# Reshaping an antibody against a RelE/ParE toxin

One helical turn away from a pair of tyrosines sits an aspartate, and both chains of the starting antibody reached for it. It belongs to the target, a bacterial RelE/ParE family toxin from a type II toxin-antitoxin system.

Target sequence: MVAELIIAPEAQQDVDEAYYWYENRRLGLGEEFLGCVDACIQAICRMPELHSKVHEEYRRALVRRFPYAIFYEYTGGKVTVYCIFHASRDPKKWRNRLV

Starting antibody Fv: VH: QVQLTESGPGLVAPSQSLSITCTVSGFGSVFYKDHWVRQPPGKGLEWLVVIDTDGDTYYNSALKSRLSISKDNSKSQVFLKMNSLQTDDTAMYYCARINYTHYWGQGTTLTVSS VL: DIELTQSPATLSVTPGDSVSLSCRASQSVSYYLHWYQQKSHESPRLLIKYAKLLTSGIPSRFSGSGSGTDFTLSINSVETEDFGMYFCQQIKSNESTFGGGTKLEIK

This is the structural model for those sequences.
Amino acid sequence: MVAELIIAPEAQQDVDEAYYWYENRRLGLGEEFLGCVDACIQAICRMPELHSKVHEEYRRALVRRFPYAIFYEYTGGKVTVYCIFHASRDPKKWRNRLV
Amino acid sequence: QVQLTESGPGLVAPSQSLSITCTVSGFGSVFYKDHWVRQPPGKGLEWLVVIDTDGDTYYNSALKSRLSISKDNSKSQVFLKMNSLQTDDTAMYYCARINYTHYWGQGTTLTVSS
Amino acid sequence: DIELTQSPATLSVTPGDSVSLSCRASQSVSYYLHWYQQKSHESPRLLIKYAKLLTSGIPSRFSGSGSGTDFTLSINSVETEDFGMYFCQQIKSNESTFGGGTKLEIK
């Protein structure tokens, strides 16, 4: 069970940018995207160790219906979401965001 | 589906403290930010403070020394405290959940009068 | 902090007119700009989010444009229920701010 959820400012910006893009394409599509991201984060919080580590302590979960992945760390009962990137991105780019 | 309700003291004497509670009910998202905003009679909206999902707080810099915000997630409540009240703090006080979807309470009136 | 300047302060119009309301920021807020309507004795109602995204349930006669420092809310063919106050808000900064408002009133 997760005692705390933290969404880094950069991850918040990732969601803002994707939301803006999808909602601009079709009214309501950004809200669908948010729903899928929210569901993914809630599933992470239920079972934070289900997803294997992809680099050091960082884990990756795939967002349903949308080509995005959520990169997070689970330590000390705390989930920290660091970025939310397009799933096909070069691994070097999202690793540069992870500190 | 998200509803916010403010409750506060209504009338307070100058120099005393304000404590207002925002009770949140209904479906929510992990991307919420809870704000306090006030509106003096016949005037515009003044942003006061925000608390986000992870508990980080940011304050209107002009009022920061007199404001605090906190929350109780188990009761779905957000709290505003303001110290050293003066008559120009008389206003409608709103809580709002602002991020992608926007929910505003109906507001609670504070009158600061001797 | 980021100052928002709304103009004009008051617009007097006849139902059926089309109008544009301006909001200008003292520094860039990118697309992080919201528009609200507020009628007497009511809470603010979100119209346009992120400069140009229409909120679900808001009539399509409302539209937003602009980015950076200059933003416009347009109402195409004003209806009687549209009279009231209009505010812009920036959420680019952690310290959010509102504009001073534009009053839309019947001529």

Every structure and change in binding here was computed, and none was measured. Numbering runs sequentially along each chain. Antibody residues are labelled heavy or light, and all others belong to the target. Each design was compared with the parent sequence, the best found up to that point.

## Light lysine 49 to threonine, leucine 53 to tryptophan

Light Lys49, in the framework, hydrogen-bonded to Tyr19 and formed a salt bridge with Glu31. Light Leu53, in CDR-L2, lay against Tyr20, Glu23 and Asn24. Put simply, replacing them was predicted to make the antibody stick far less tightly. No reliable pose emerged. Threonine lacks lysine's reach and charge, and tryptophan may have been too bulky.

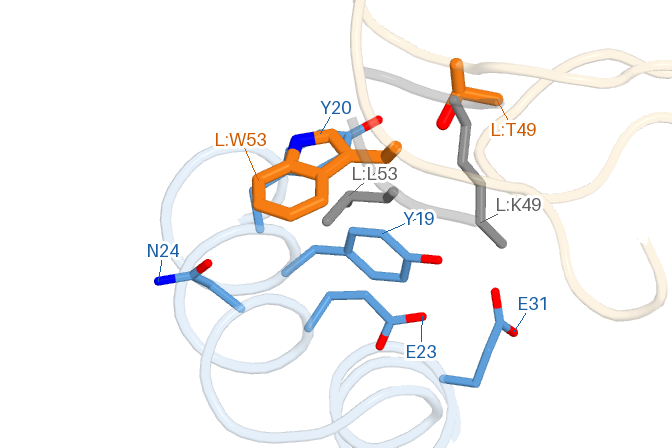
Light lysine 49 to threonine and leucine 53 to tryptophan near Tyr19, Tyr20 and Glu31, with old side chains gray, new ones orange and target residues blue. Only one of the repeated predictions is pictured each time, with dashes for its possible hydrogen bonds; only those that persist from model to model count as bonds in the text.

## Light leucine 53 to methionine, leucine 54 to valine

Light Leu54 only grazed Glu23 and Leu27, beside the patch covered by light Leu53. Against the parent, predicted binding was about equivalent. Methionine, similarly greasy, covered the same patch, although light Tyr32 lost its hydrogen bond to Asp16. The parent stayed.

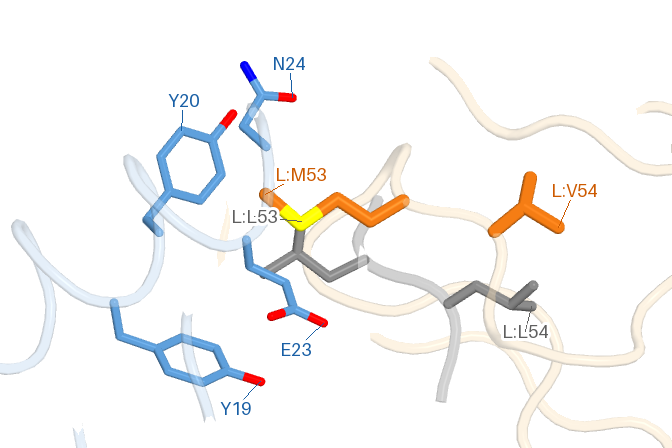
Light leucine 53 to methionine and leucine 54 to valine near Tyr20, Glu23 and Asn24.

## Heavy glycine 28 to valine, aspartate 54 to glutamate

Heavy Gly28 in CDR-H1 brushed Asp38, and heavy Asp54 in CDR-H2 rested on Ile6. With both replaced, the modelled complex seemed about as tightly bound, so the parent stood. Valine skimmed Gln42, and the longer glutamate added a hydrogen bond to the Ile7 backbone, apparently for little gain.

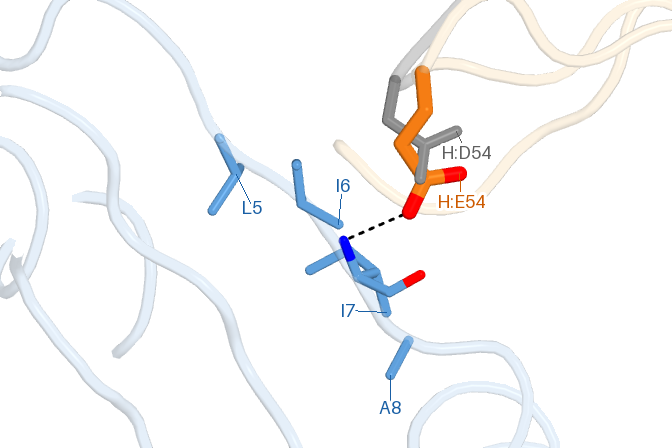
Heavy aspartate 54 to glutamate beside Leu5, Ile6 and Ile7.

## Heavy serine 29 to aspartate, phenylalanine 31 to methionine; light tyrosine 32 to glycine, lysine 52 to tyrosine

Heavy Ser29 hydrogen-bonded to Asp38, and heavy Phe31 nestled among Ile7, Val15, Val37 and Ile41. Light Tyr32 bonded to Asp16, while light Lys52 touched Tyr20. This set fell far short of the parent in predicted binding and gave no trustworthy pose. Placing an acid beside Asp38 and removing two contacting rings were all plausible costs.

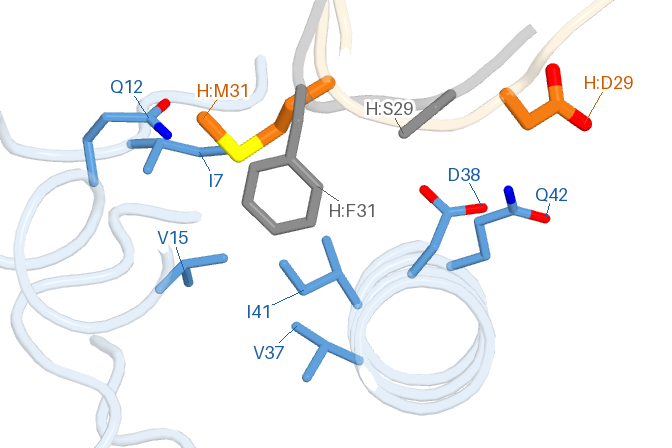
Heavy serine 29 to aspartate and phenylalanine 31 to methionine, laid onto the parent's pose near Val15, Val37 and Asp38.

## Heavy valine 30 to lysine, phenylalanine 31 to glutamine

Heavy Val30 touched Leu5 and Ile41 next to heavy Phe31, and its backbone bonded to Asp38. The replacements were predicted to loosen the antibody's hold greatly. The pose became uncertain, probably because polar side chains suited this hydrophobic patch poorly.

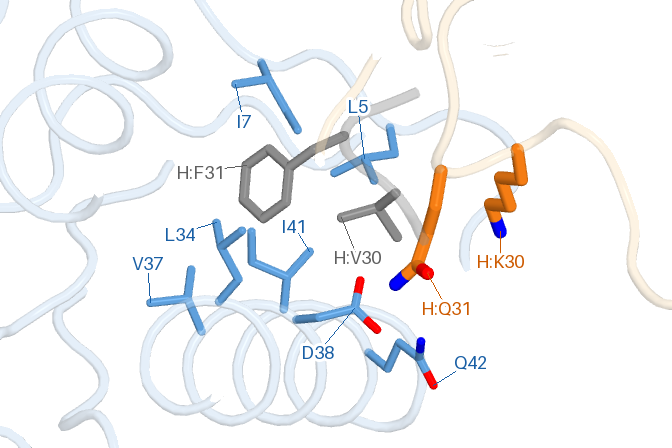
Heavy valine 30 to lysine and phenylalanine 31 to glutamine, laid onto the parent's pose near Leu5, Ile7 and Ile41.

## Heavy valine 30 to threonine, phenylalanine 31 to leucine, aspartate 54 to glutamate; light tyrosine 31 to isoleucine

The heavy residues lined that patch and neighboring Ile6, while light Tyr31 in CDR-L1 leaned on Tyr20. Versus the parent, computed binding was weaker. Threonine lost Ile41, leucine lost Ile7 and Val15, and light Tyr32 let go of Asp16. The other replacements kept their partners, so thinner hydrophobic packing was a likely contributor.

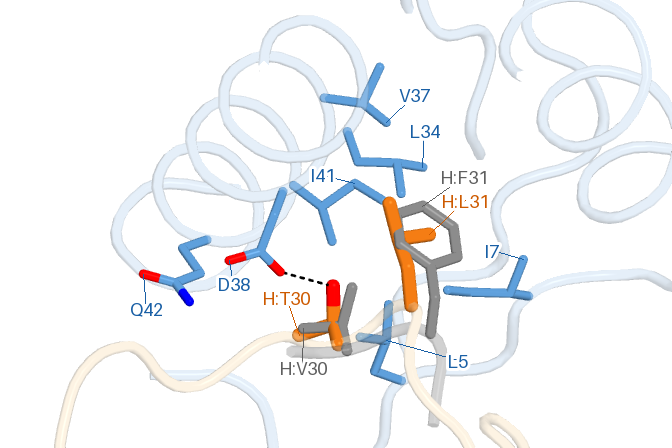
Heavy valine 30 to threonine and phenylalanine 31 to leucine near Ile7, Val37 and Ile41.

## Heavy tyrosine 100 to histidine; light tyrosine 31 to arginine

Heavy Tyr100 in CDR-H3 hydrogen-bonded to Gln12 and Asp16 and pressed against Val15, Tyr19 and Leu34. Light Tyr31 touched Tyr20. With these replacements, the modelled complex seemed just as tight, and the parent remained. Histidine lost the Gln12 bond but kept the packing and an Asp16 bond, suggesting that another polar ring could serve. Arginine still reached Tyr20.

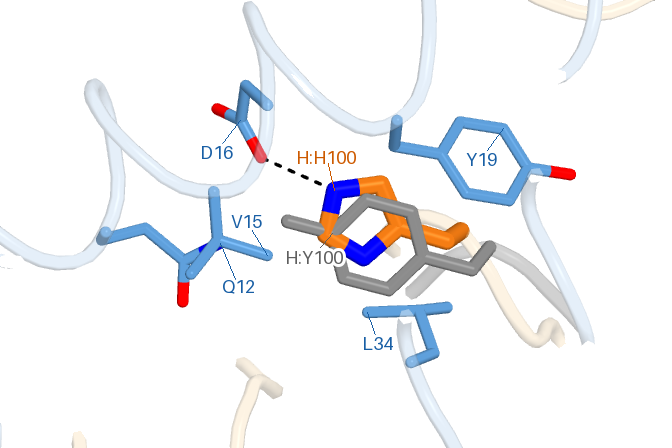
Heavy tyrosine 100 to histidine among Gln12, Asp16, Tyr19 and Leu34.

## Heavy valine 30 to lysine, aspartate 54 to glutamate

Heavy Val30 sat on Leu5 and Ile41, and heavy Asp54 on Ile6. The pair underperformed the parent in predicted binding. Lysine kept Leu5 and the backbone bond, but traded Ile41 for Asp38 without forming a salt bridge. Since the glutamate had been tolerated in an earlier pair, lysine was the likelier culprit.

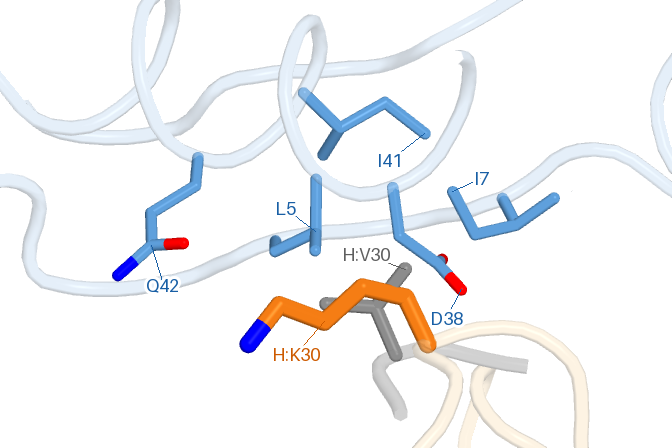
Heavy valine 30 to lysine near Leu5, Asp38 and Ile41.

## Heavy threonine 53 to alanine, aspartate 54 to leucine

Heavy Thr53 had no lasting target contact, and heavy Asp54 met only Ile6. Put simply, these replacements were predicted to make the antibody stick more tightly. Leucine settled onto Leu5 and Ile7, plausibly a better match for that greasy strand than an acid. Alanine stayed clear of the target, and light Lys49 gained a salt bridge to Glu23. This design became the parent sequence.

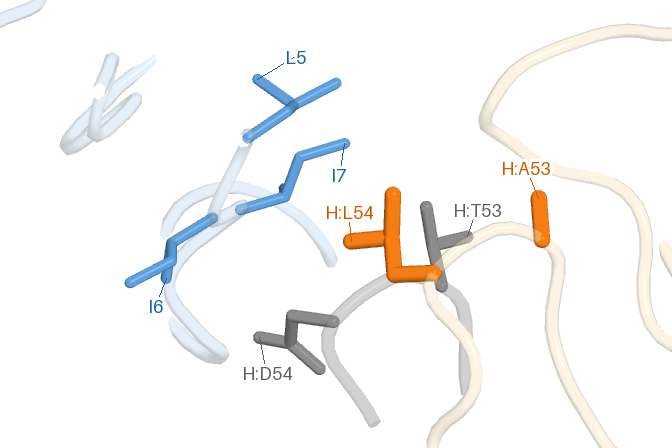
Heavy threonine 53 to alanine and aspartate 54 to leucine beside Leu5, Ile6 and Ile7.

## Heavy phenylalanine 31 to proline, threonine 101 to isoleucine

Heavy Phe31 now touched Val15, Val37, Asp38 and Ile41, while heavy Thr101 lay against Glu31. Compared with the parent, predicted binding was far weaker, with no dependable pose. Proline may have bent the loop as well as removing the aromatic ring, and isoleucine offered Glu31 no polar partner.

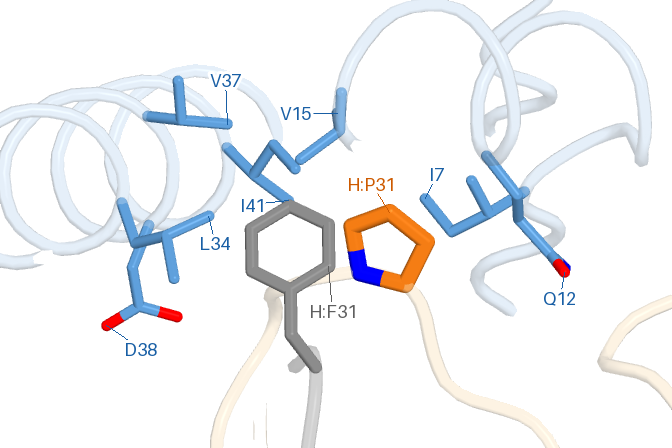
Heavy phenylalanine 31 to proline near Val15, Val37 and Ile41.

## Heavy serine 29 to arginine, leucine 54 to valine, tyrosine 100 to phenylalanine; light tyrosine 31 to arginine

Heavy Ser29 touched Asp38, heavy Leu54 covered Leu5 and Ile7, heavy Tyr100 bonded to Gln12 and Asp16, and light Tyr31 met Tyr20. With all four replaced, the modelled complex seemed looser. Heavy Arg29 formed salt bridges with Glu31 and Asp38, and light Arg31 kept Tyr20. However, valine reached only Ile6 and phenylalanine lacked the bonding hydroxyl, losses that perhaps outweighed the bridges.

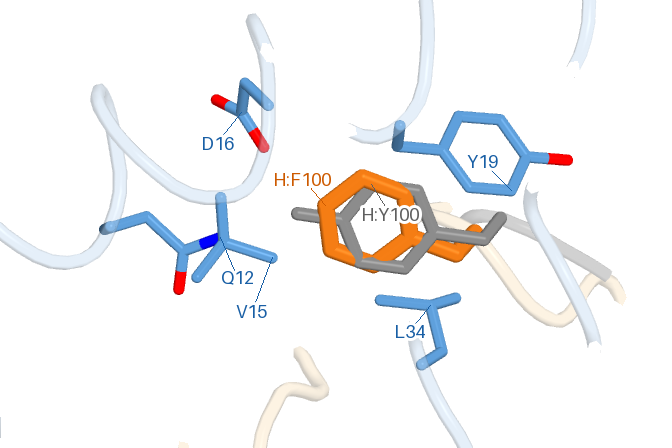
Heavy tyrosine 100 to phenylalanine among Gln12, Asp16 and Tyr19.

## Light alanine 51 to leucine, leucine 53 to isoleucine

Light Ala51 made no persistent contact, while light Leu53 covered Tyr20, Glu23 and Asn24. This pair outperformed the parent in predicted binding and took its place. Isoleucine kept the same partners and the new leucine merely brushed Tyr20, so the contacts did not explain the gain.

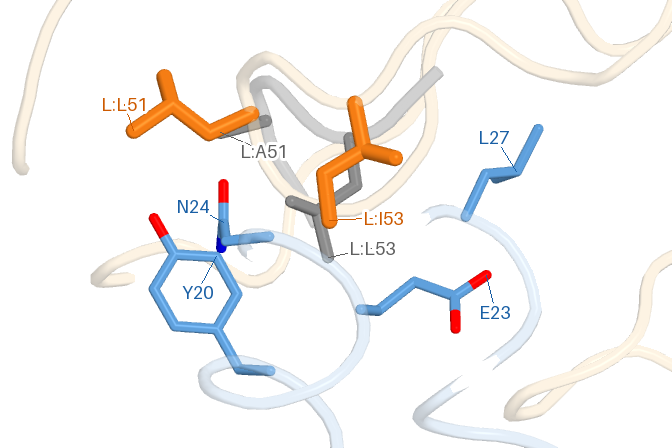
Light alanine 51 to leucine and leucine 53 to isoleucine near Tyr20, Glu23 and Asn24.

## Heavy tyrosine 100 to asparagine; light isoleucine 53 to leucine, leucine 54 to serine, serine 56 to isoleucine

Heavy Tyr100 bridged Gln12 and Asp16, light Ile53 lay over Tyr20, and light Leu54 and Ser56 grazed Leu27. The replacements were predicted to make the antibody cling far less tightly. Asparagine still bonded to Asp16 but lost Gln12 and the packing against Asp16. Light Ser54 and Ile56 both settled on Leu27. Losing the ring probably hurt, and restoring light Leu53 may have too.

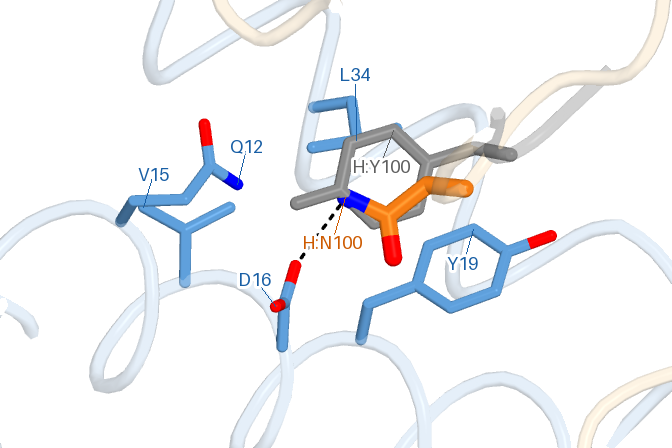
Heavy tyrosine 100 to asparagine among Gln12, Asp16, Tyr19 and Leu34.

## Heavy aspartate 56 to asparagine, threonine 101 to asparagine, histidine 102 to alanine; light tyrosine 31 to phenylalanine

Heavy Asp56 and His102 had no regular target partners, heavy Thr101 skimmed Glu31, and light Tyr31 touched Tyr20. Against the parent, computed binding was stronger. Heavy Asn101 hydrogen-bonded to Glu31, and light Phe31 spread across Asp16, Glu17 and Tyr20. Either could have helped, as could shedding an acid when facing this acidic site. All four were carried into the new parent.

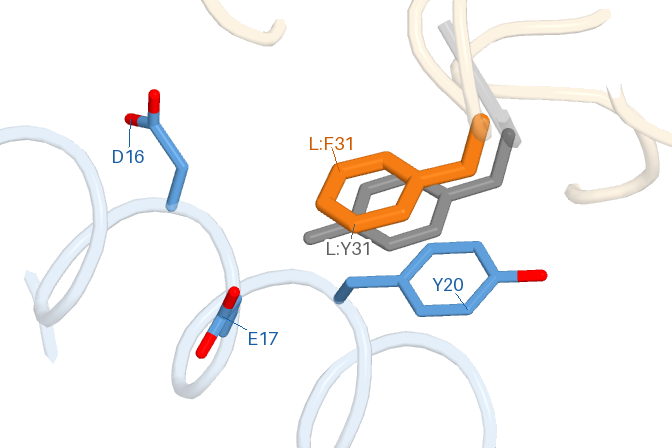
Light tyrosine 31 to phenylalanine beside Asp16, Glu17 and Tyr20.

## Heavy phenylalanine 31 to leucine, tyrosine 100 to lysine

Heavy Phe31 contacted Val15, Leu34, Val37 and Asp38, while heavy Tyr100 held Gln12 and Asp16. With both rings replaced, the modelled complex seemed more loosely bound. Leucine retained only Asp38. Lysine lost Gln12 but formed a salt bridge with Asp16, which apparently could not repay the losses.

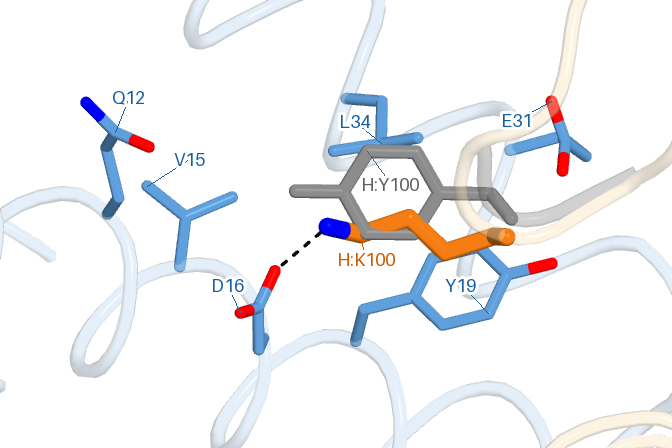
Heavy tyrosine 100 to lysine near Gln12, Asp16 and Tyr19.

## Heavy phenylalanine 31 to serine; light tyrosine 32 to asparagine, tyrosine 50 to proline, serine 56 to asparagine

Heavy Phe31 occupied the hydrophobic patch, light Tyr32 bonded to Asp16, light Tyr50 lay on Tyr19 and Tyr20, and light Ser56 brushed Leu27. This set trailed the parent badly in predicted binding. The antibody docked differently, with heavy Ser31 at Glu23, light Asn32 at Glu31 and the proline out of contact. Removing three aromatic rings probably unmoored the original pose.

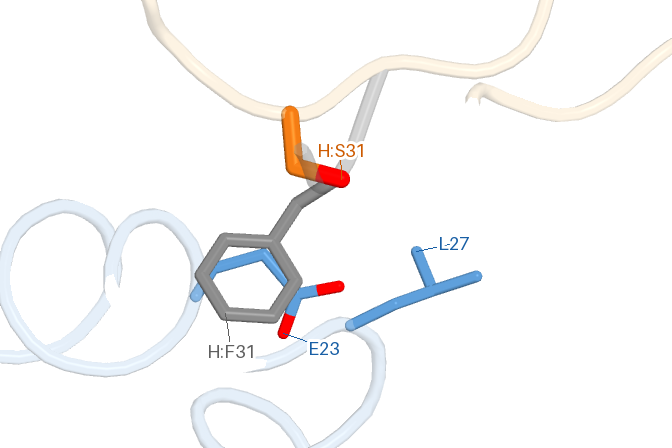
Heavy phenylalanine 31 to serine near Glu23 and Leu27, with the parent laid onto the new pose.

## What this target wants

The best design carried heavy Ala53, Leu54, Asn56, Asn101 and Ala102, with light Phe31, Leu51 and Ile53. It was predicted to bind far better than the start, through a confidently modelled interface.

Final sequence: VH: QVQLTESGPGLVAPSQSLSITCTVSGFGSVFYKDHWVRQPPGKGLEWLVVIDALGNTYYNSALKSRLSISKDNSKSQVFLKMNSLQTDDTAMYYCARINYNAYWGQGTTLTVSS VL: DIELTQSPATLSVTPGDSVSLSCRASQSVSFYLHWYQQKSHESPRLLIKYLKILTSGIPSRFSGSGSGTDFTLSINSVETEDFGMYFCQQIKSNESTFGGGTKLEIK

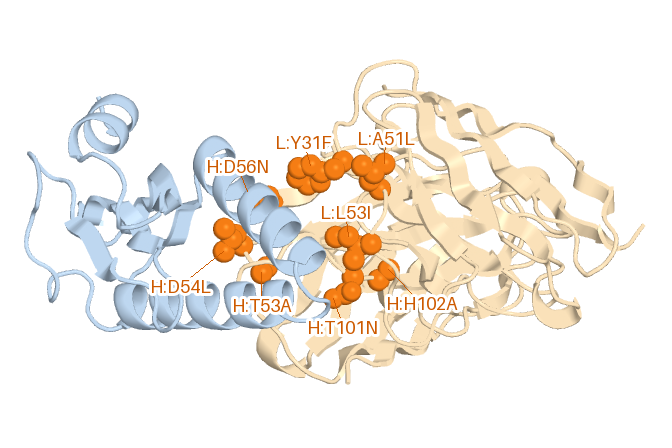
The final complex, with the target pale blue, the antibody pale orange and side chains that differ from the start as orange spheres.

Replacements always came in groups, so preferences at single positions remain inferences. The predictions favored hydrophobic side chains over the patch running from Leu5 and Ile7 to Val37 and Ile41: heavy Val30, Phe31 and Leu54. Around Asp16, they favored a hydrogen-bonding ring at heavy position 100, tyrosine or perhaps histidine, supported by light Tyr32 and Phe31.

Along Tyr19 and Tyr20, they favored light Tyr50 and a medium-sized hydrophobe at light position 53, isoleucine in the best design. The acids Glu23 and Glu31 suited light Lys49, with heavy Asn101 also bonding to Glu31.

The predictions argued against replacing heavy Phe31, putting polar side chains at heavy position 30, or stripping aromatic rings from the center of the interface. New salt bridges did not rescue designs that gave up hydrophobic packing.